Interviewer: The target is precorrin-2 dehydrogenase from Megasphaera.

Target sequence: MYPINLILDDKECLILGGGAVAAQKAKGLLDAGAVITVLSPSLCPSLQELADQGDITWLKKLYEDGDESPFYLIICASGDNEANSACAAAALSQHKLVNVCDAPSESNWTTPSVVRRGDILCSVSSNGKSPAFTRWLRHHLEQEITPAWSQWLDRLAVIRAEVRSQIPSSKDRQAFWRSSLTDELMEQALGGQMEEAEQVLWQKLAFWLIGKGGPHAS

Starting minibinder sequence: VVVSTYTKEERRERRREYREKRREAYDASGSLTAEELQRLADEYEATGVGQQDRDERLRNYYDW

Predicted complex (target, then binder):
Amino acid sequence: MYPINLILDDKECLILGGGAVAAQKAKGLLDAGAVITVLSPSLCPSLQELADQGDITWLKKLYEDGDESPFYLIICASGDNEANSACAAAALSQHKLVNVCDAPSESNWTTPSVVRRGDILCSVSSNGKSPAFTRWLRHHLEQEITPAWSQWLDRLAVIRAEVRSQIPSSKDRQAFWRSSLTDELMEQALGGQMEEAEQVLWQKLAFWLIGKGGPHAS
Amino acid sequence: VVVSTYTKEERRERRREYREKRREAYDASGSLTAEELQRLADEYEATGVGQQDRDERLRNYYDW
Repeated sequence: MYPINLILDDKECLILGGGAVAAQKAKGLLDAGAVITVLSPSLCPSLQELADQGDITWLKKLYEDGDESPFYLIICASGDNEANSACAAAALSQHKLVNVCDAPSESNWTTPSVVRRGDILCSVSSNGKSPAFTRWLRHHLEQEITPAWSQWLDRLAVIRAEVRSQIPSSKDRQAFWRSSLTDELMEQALGGQMEEAEQVLWQKLAFWLIGKGGPHAS
Repeated sequence: VVVSTYTKEERRERRREYREKRREAYDASGSLTAEELQRLADEYEATGVGQQDRDERLRNYYDW
């Protein structure tokens, strides 16, 4: 398997099917910024709400040959195995990204097991060698990577915005981060002293700017 | 090369308008053909809004 981060901002994505599995996939694609079309004769309540709000486009029909052609990425999540296979085969022949739920032989991508904490994403896989080991490892990482990690990342993002505003050189920004975000600071932040760690990092930025400052510092 | 002619706010507005246009096309006919959807999607992609969002994401990944 080759690990990728797929960029789906405004990419046209099709979900074949309108049930609970389709709803789960739709939420994931919406979070990625995709433009979603759901093709199904009916929708479950959560998908109906999304359609009513304009968050997805609902095509109320059964699959017909060619319906897949406008789409970059396709998820076949219907209960109609023949429609799923026909859609997948047509999409694969057009070199599209296709996943058929529970049918890896008809798919050219899969979703790994993940640990998600806000914008932190860890994918976990063992190339199919041991599902039990992969489940254990996912659980272990989920215990280690607490919600506090996501909160700290959000604070770092605020500081990064200021660093980018105040330090125009990408090379100098890299030097700042490599010298400032130390193991000790990370341990402090994630060990229950997040506010103190943040203040240390702001002070390091202020000190950096004085040492590298323009006319105002002199 | 697409030069950004839109702010982040304007791109959000353009995307909202695109989703509305898709919904209106479906409501008007009670159906939306693959051909009509392809046409609307091509028109939207030609605005460069989606490409500007993807480019911004990539800059955030690679630029410190």

Designer: All structures and binding effects here are computed predictions, not measurements.

Interviewer: What happens to binding when the binder carries L37->R and Y61->L?

Designer: It is predicted to go down. In helix 2, binder L37 rests against target P70 and F71, while arginine keeps only P70. Position 61, in helix 3, just grazes the target either way. Binder R15 also loses its salt bridge to target D10, and binder Y18 its hydrogen bond to target E12. Either mutation could be responsible.

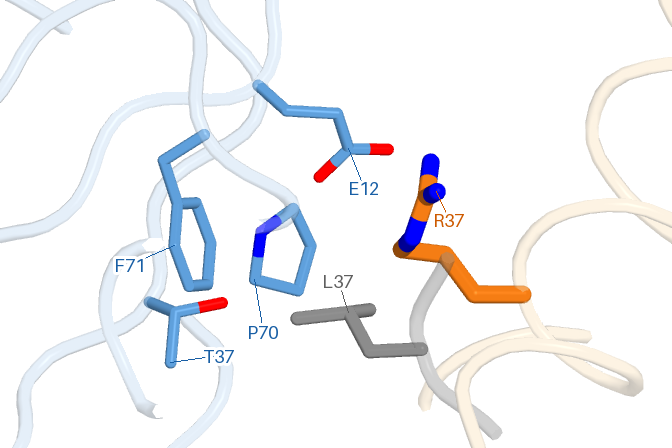
L37->R near target E12, P70 and F71, with the old side chain gray, the new one orange and target residues blue. In every panel, a dashed line is a polar contact in that particular model; the discussion ignores those that don't recur across predictions.

Interviewer: Does L37->F make this a better or a worse binder?

Designer: A worse one, in the prediction. Phenylalanine keeps target P70 and F71 and even reaches target L59, so lost contacts don't explain it. Perhaps the rigid ring fits less comfortably than leucine.

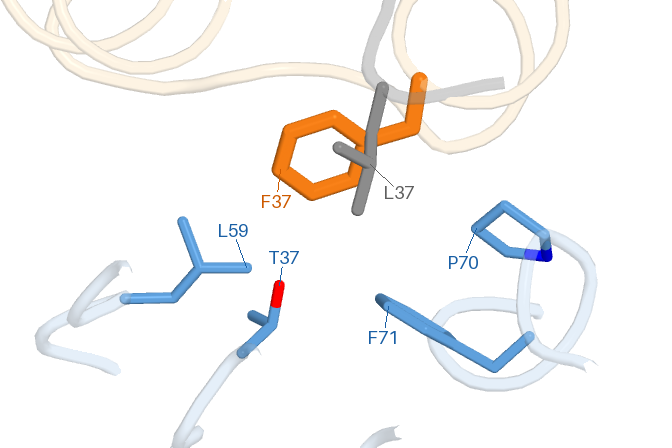
L37->F beside target L59, P70 and F71.

Interviewer: Does the variant with L37->F and R54->L bind more tightly than the parent, still the starting design?

Designer: No, it is expected to bind far less tightly, and no reliable complex emerges. In the parent's helix 3, R54 lies against target I7 and K11 and hydrogen-bonds to the backbone of target D9. A leucine side chain cannot make that bond, which may be why this fares worse than L37->F alone.

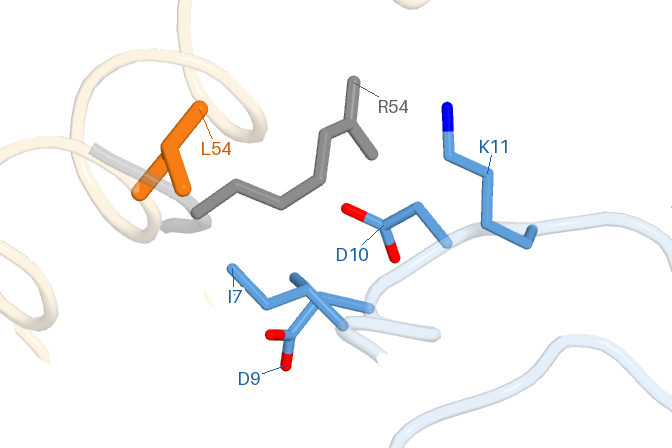
R54->L with target I7, D9, D10 and K11.

Interviewer: True or false: L37->R alone would cost the binder some binding.

Designer: True, and the predicted loss is large. The binder cannot be placed with confidence, leaving no new contacts to read. I infer that a charge suits the nonpolar surface of target P70 and F71 poorly. Why the loss is milder alongside Y61->L is unclear.

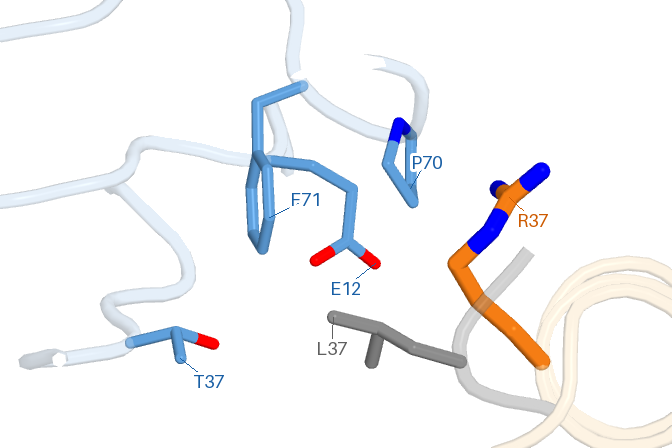
L37->R beside target E12, T37, P70 and F71.

Interviewer: Do L37->V and G50->R do anything to binding?

Designer: Yes, they weaken it in the model. The shorter valine touches target E12 and P70 but gives up F71. In helix 3, arginine leans on target D10, which glycine only skimmed, while nearby binder R54 loses its hold on target I7, D9 and K11. Either disturbance could matter.

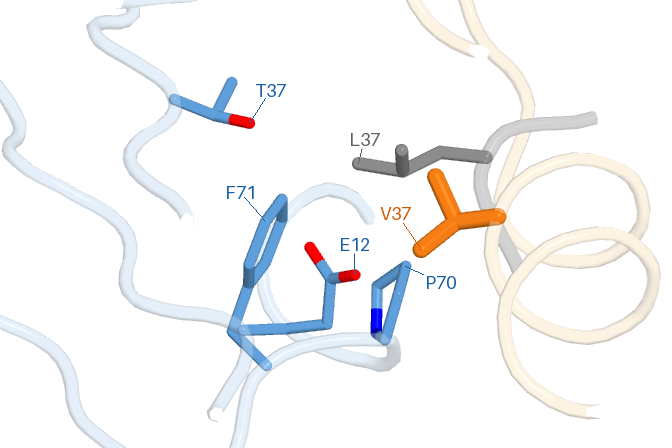
L37->V near target E12, P70 and F71.

Interviewer: What happens to binding in the L37->I variant?

Designer: Predicted binding goes up, and this becomes the parent. Isoleucine sits against target P70 and F71 just as leucine does, so the contacts alone don't explain the gain. It has the same size and nonpolar character but branches closer to the backbone, which may fit this patch more snugly.

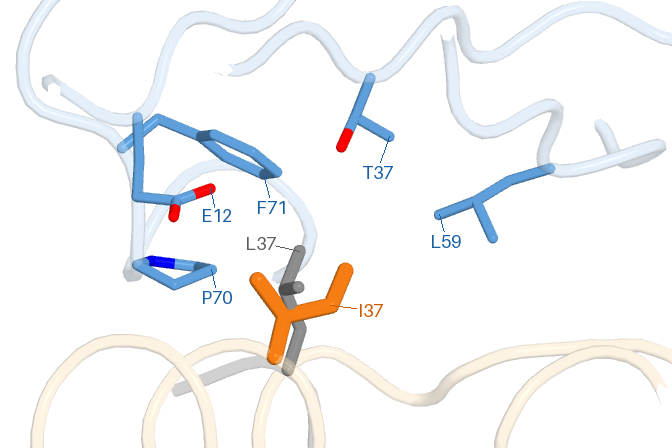
L37->I with target L59, P70 and F71.

Interviewer: Is the binder better or worse with Y18->H and A41->M?

Designer: Much worse, by prediction. Binder Y18, in helix 1, hydrogen-bonds to target E12 and covers target V35, whereas histidine scarcely reaches E12. Methionine in helix 2 meets E12 as alanine does. Binder Q38 also slips off target P70, and binder R54 off target D9 and K11. Losing tyrosine's reach, adding methionine's bulk, or both could be the cause.

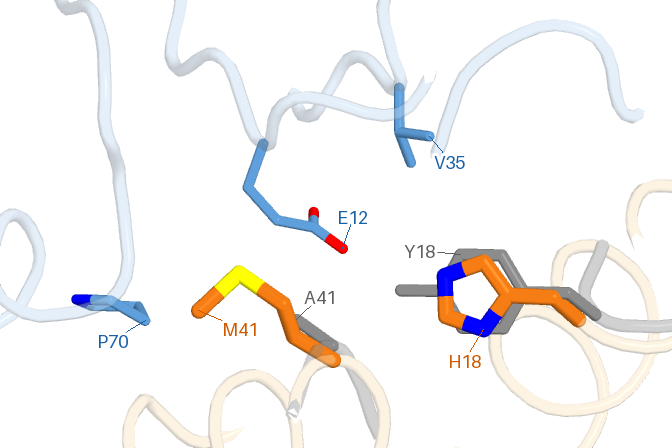
Y18->H and A41->M with target E12, V35 and P70.

Interviewer: Does the variant with Y26->Q and Y44->F bind more tightly than the parent?

Designer: Yes, it is predicted to, and both mutations carry forward. In helix 1, glutamine keeps tyrosine's hydrogen bond to the backbone of target W58 but drops the packing against target L59. In helix 2, phenylalanine stays against target D10 without tyrosine's hydrogen bond. Binder Y61 gains a hydrogen bond to target N5. The ring at 26 and hydroxyl at 44 seem dispensable, though neither mutation can take the credit alone.

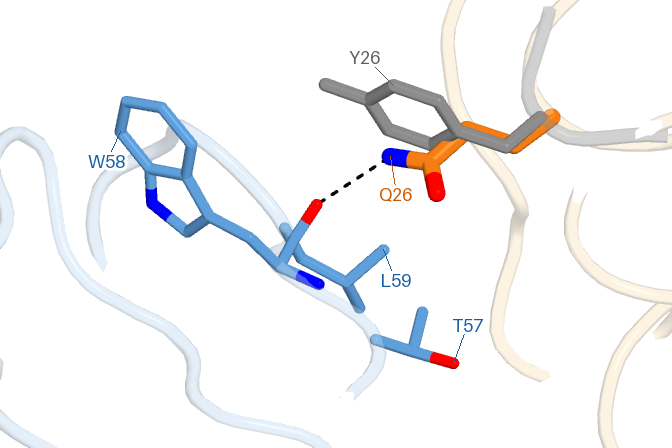
Y26->Q beside target T57, W58 and L59.

Interviewer: True or false: R22->K with A41->M would cost some binding.

Designer: True, modelled binding is lost. In helix 1, lysine preserves arginine's salt bridge to target E12 but not its hydrogen bond to target T37. Methionine again touches E12, as alanine does. The missing bond or crowding at 41 could account for it.

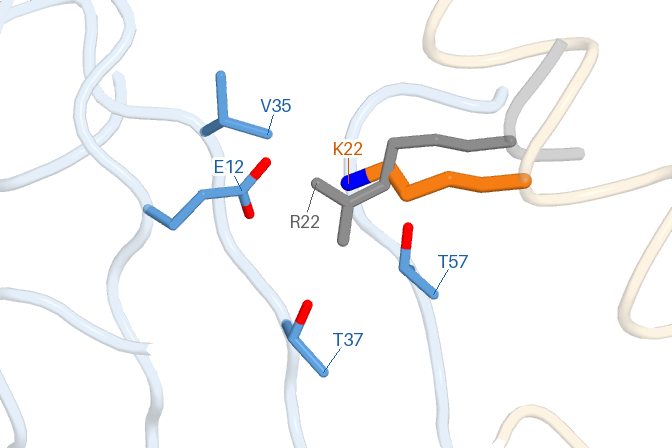
R22->K near target E12, V35, T37 and T57.

Interviewer: Do Q26->Y and A41->Q affect binding at all?

Designer: Yes, they sharply weaken predicted binding. Tyrosine keeps the backbone bond to target W58 and adds packing along target T57, W58 and L59. Glutamine at 41 still meets target E12, but binder I37 loses target F71 and binder Q38 loses target P70. A long side chain at 41 may nudge helix 2 off that patch, although its effect isn't isolated.

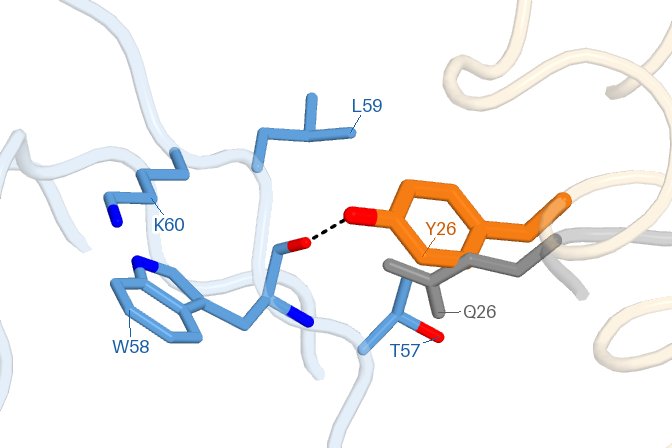
Q26->Y with target T57, W58, L59 and K60.

Interviewer: What happens to binding with E20->Q?

Designer: It is expected to stay put, and the parent is kept. Neither residue makes steady contact with the target from this spot in helix 1, which probably explains why removing the charge matters so little.

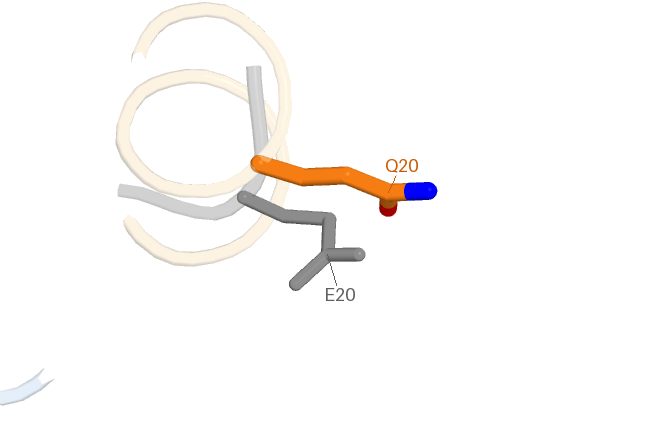
E20->Q, with no target residue close enough to be drawn.

Interviewer: Would R19->L with A41->T give a better or a worse binder?

Designer: Neither; it stays comparable in the prediction, so the parent stands. Position 19, in helix 1, only brushes the target either way, and threonine at 41 keeps the contact with target E12. Binder R15 trades packing against target D10 for hydrogen bonds to the backbone of target G33 and A34, while binder Y61 loses target N5. These shifts may cancel, and a small residue at 41 seems tolerable.

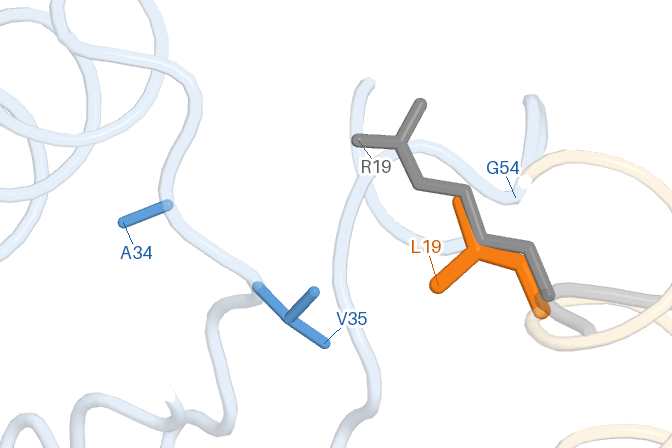
R19->L near target A34, V35 and G54.

Interviewer: With L32->F and W64->S, is binding tighter than the parent's?

Designer: No, computed binding is far weaker, with no dependable bound arrangement. Binder L32, in a loop, hardly meets target T57 and L59, but the terminal W64 nestles against target R173, Q174 and W177. Serine cannot replace that broad aromatic surface. That is my main suspect, though phenylalanine at 32 may contribute.

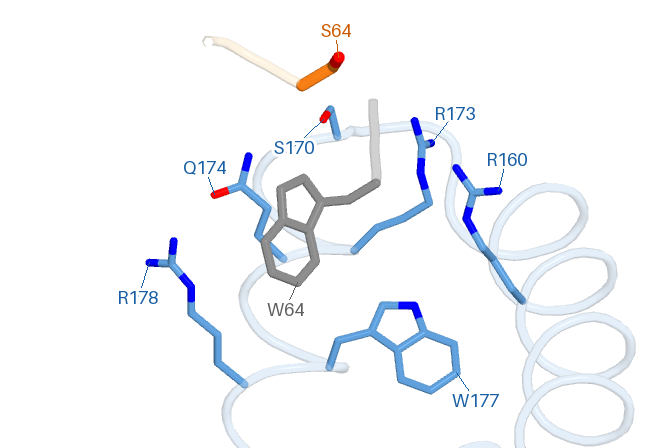
W64->S laid onto the earlier design's pose, near target R173, Q174 and W177.

Interviewer: True or false: R54->Q with D63->Y would cost some binding.

Designer: True, a great deal is predicted to be lost. Binder D63, in the closing loop, forms salt bridges with target R164 and R173 and a hydrogen bond with target S170. Tyrosine retains only the bond from its own backbone to target R160. Glutamine at 54 keeps target I7 but loses D9 and K11. Both mutations remove polar links, so either could drive the drop.

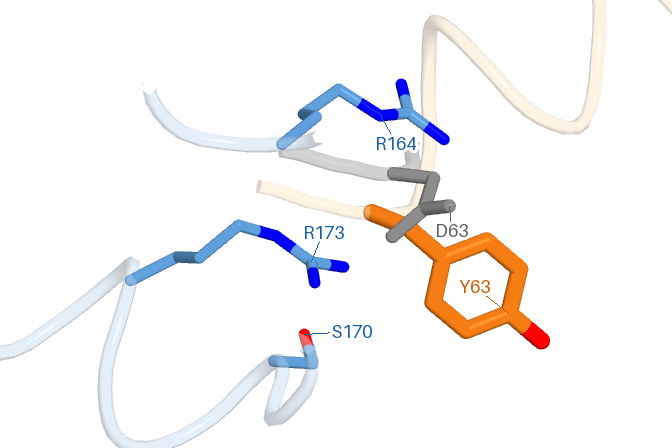
D63->Y with target R164, S170 and R173.

Interviewer: Does pairing S31->I with I37->N do anything to binding?

Designer: Yes, it greatly weakens it in the model. Loop position 31 goes from no steady contact to a glancing one with target K60. Asparagine at 37 keeps target F71 but loses P70. Binder R54 and R57 also stop packing against target D9, and binder W64 against target R173. A polar residue at 37 is the likelier cause, consistent with L37->R.

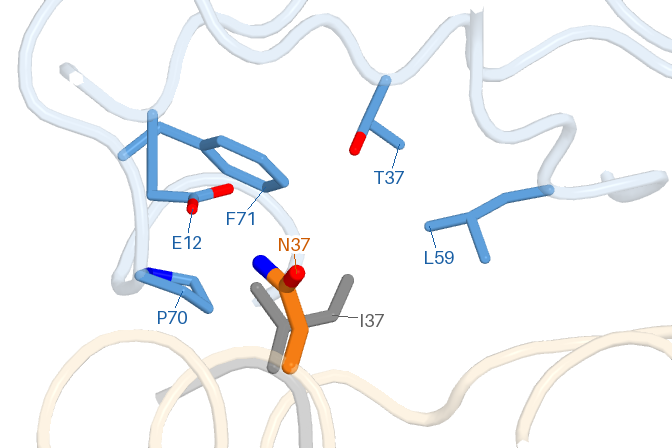
I37->N beside target L59, P70 and F71.

Interviewer: What happens to binding with R14->A and R22->K?

Designer: It is predicted to rise, and this variant becomes the parent. The contacts don't explain why. Position 14, in helix 1, has no steady target contact before or after. Lysine at 22 gives up the salt bridge to target E12 and the hydrogen bond to target T37, only skimming the surface. Alanine may stabilize the helix, but that is conjecture. Since R22->K is acceptable here, A41->M looks more suspect in their earlier pairing.

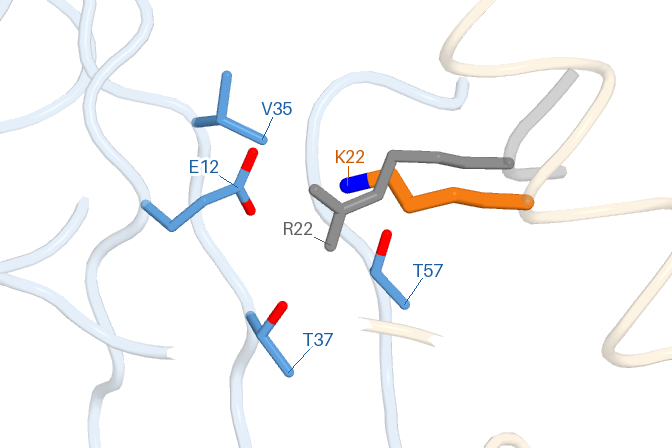
R22->K with target E12, V35, T37 and T57.

Interviewer: Do Y18->N and F44->Y make a better or a worse binder?

Designer: A far worse one, by prediction, with no trustworthy placement on the target. Asparagine is probably too short to replace binder Y18 against target E12 and V35, echoing the histidine variant. Tyrosine at 44, where phenylalanine meets target D10, is compatible with the starting complex, so I suspect position 18 more.

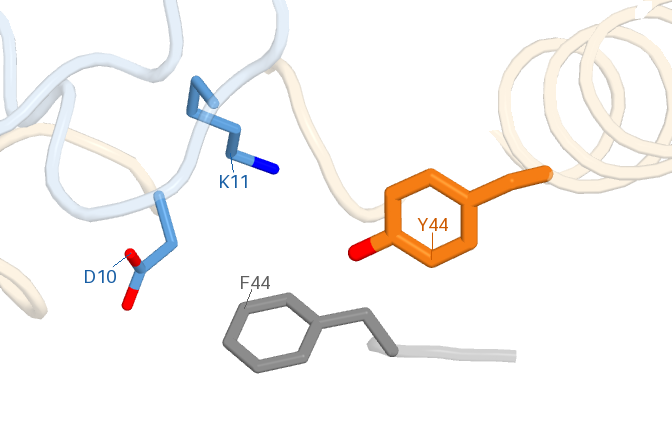
F44->Y laid onto the earlier design's pose, beside target D10 and K11.

Interviewer: Which design comes out best overall?

Designer: The one carrying R14->A, R22->K, Y26->Q, L37->I and Y44->F. It is predicted to bind far better than the starting design, and its interface is modelled with confidence.

Final sequence: VVVSTYTKEERREARREYREKKREAQDASGSLTAEEIQRLADEFEATGVGQQDRDERLRNYYDW

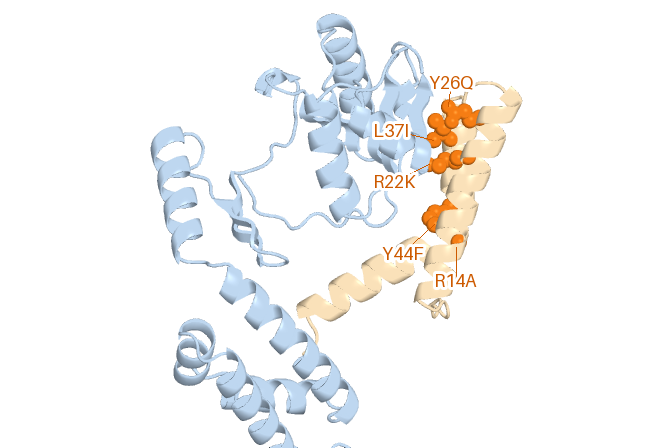
The final complex, with the target pale blue, the binder pale orange and side chains that differ from the start as orange spheres.

Interviewer: What does this target want from a binder?

Designer: The predictions favor a medium-sized aliphatic residue at binder position 37, against target P70 and F71. Single mutations support this most directly: isoleucine beats leucine, phenylalanine falls short, and arginine falls far short.

The other lessons are inferred from paired mutations. The predictions favor tyrosine at 18, reaching target E12 and V35, and a small residue at 41. They favor arginine at 54 along target I7, D9 and K11, with binder R15 and R57 forming salt bridges to target D10 and D9 nearby, although those arginines are never varied. At the tail, they favor aspartate at 63 facing target R164 and R173, and tryptophan at 64 against target R173, Q174 and W177. Glutamine at 26 with phenylalanine at 44 helps as a pair, as does alanine at 14 with lysine at 22.

They argue against charge, polarity or a ring at 37, long side chains at 41, shorter ones at 18 or 64, and removing the charge at 54 or 63. Extra contacts alone do not ensure better predicted binding.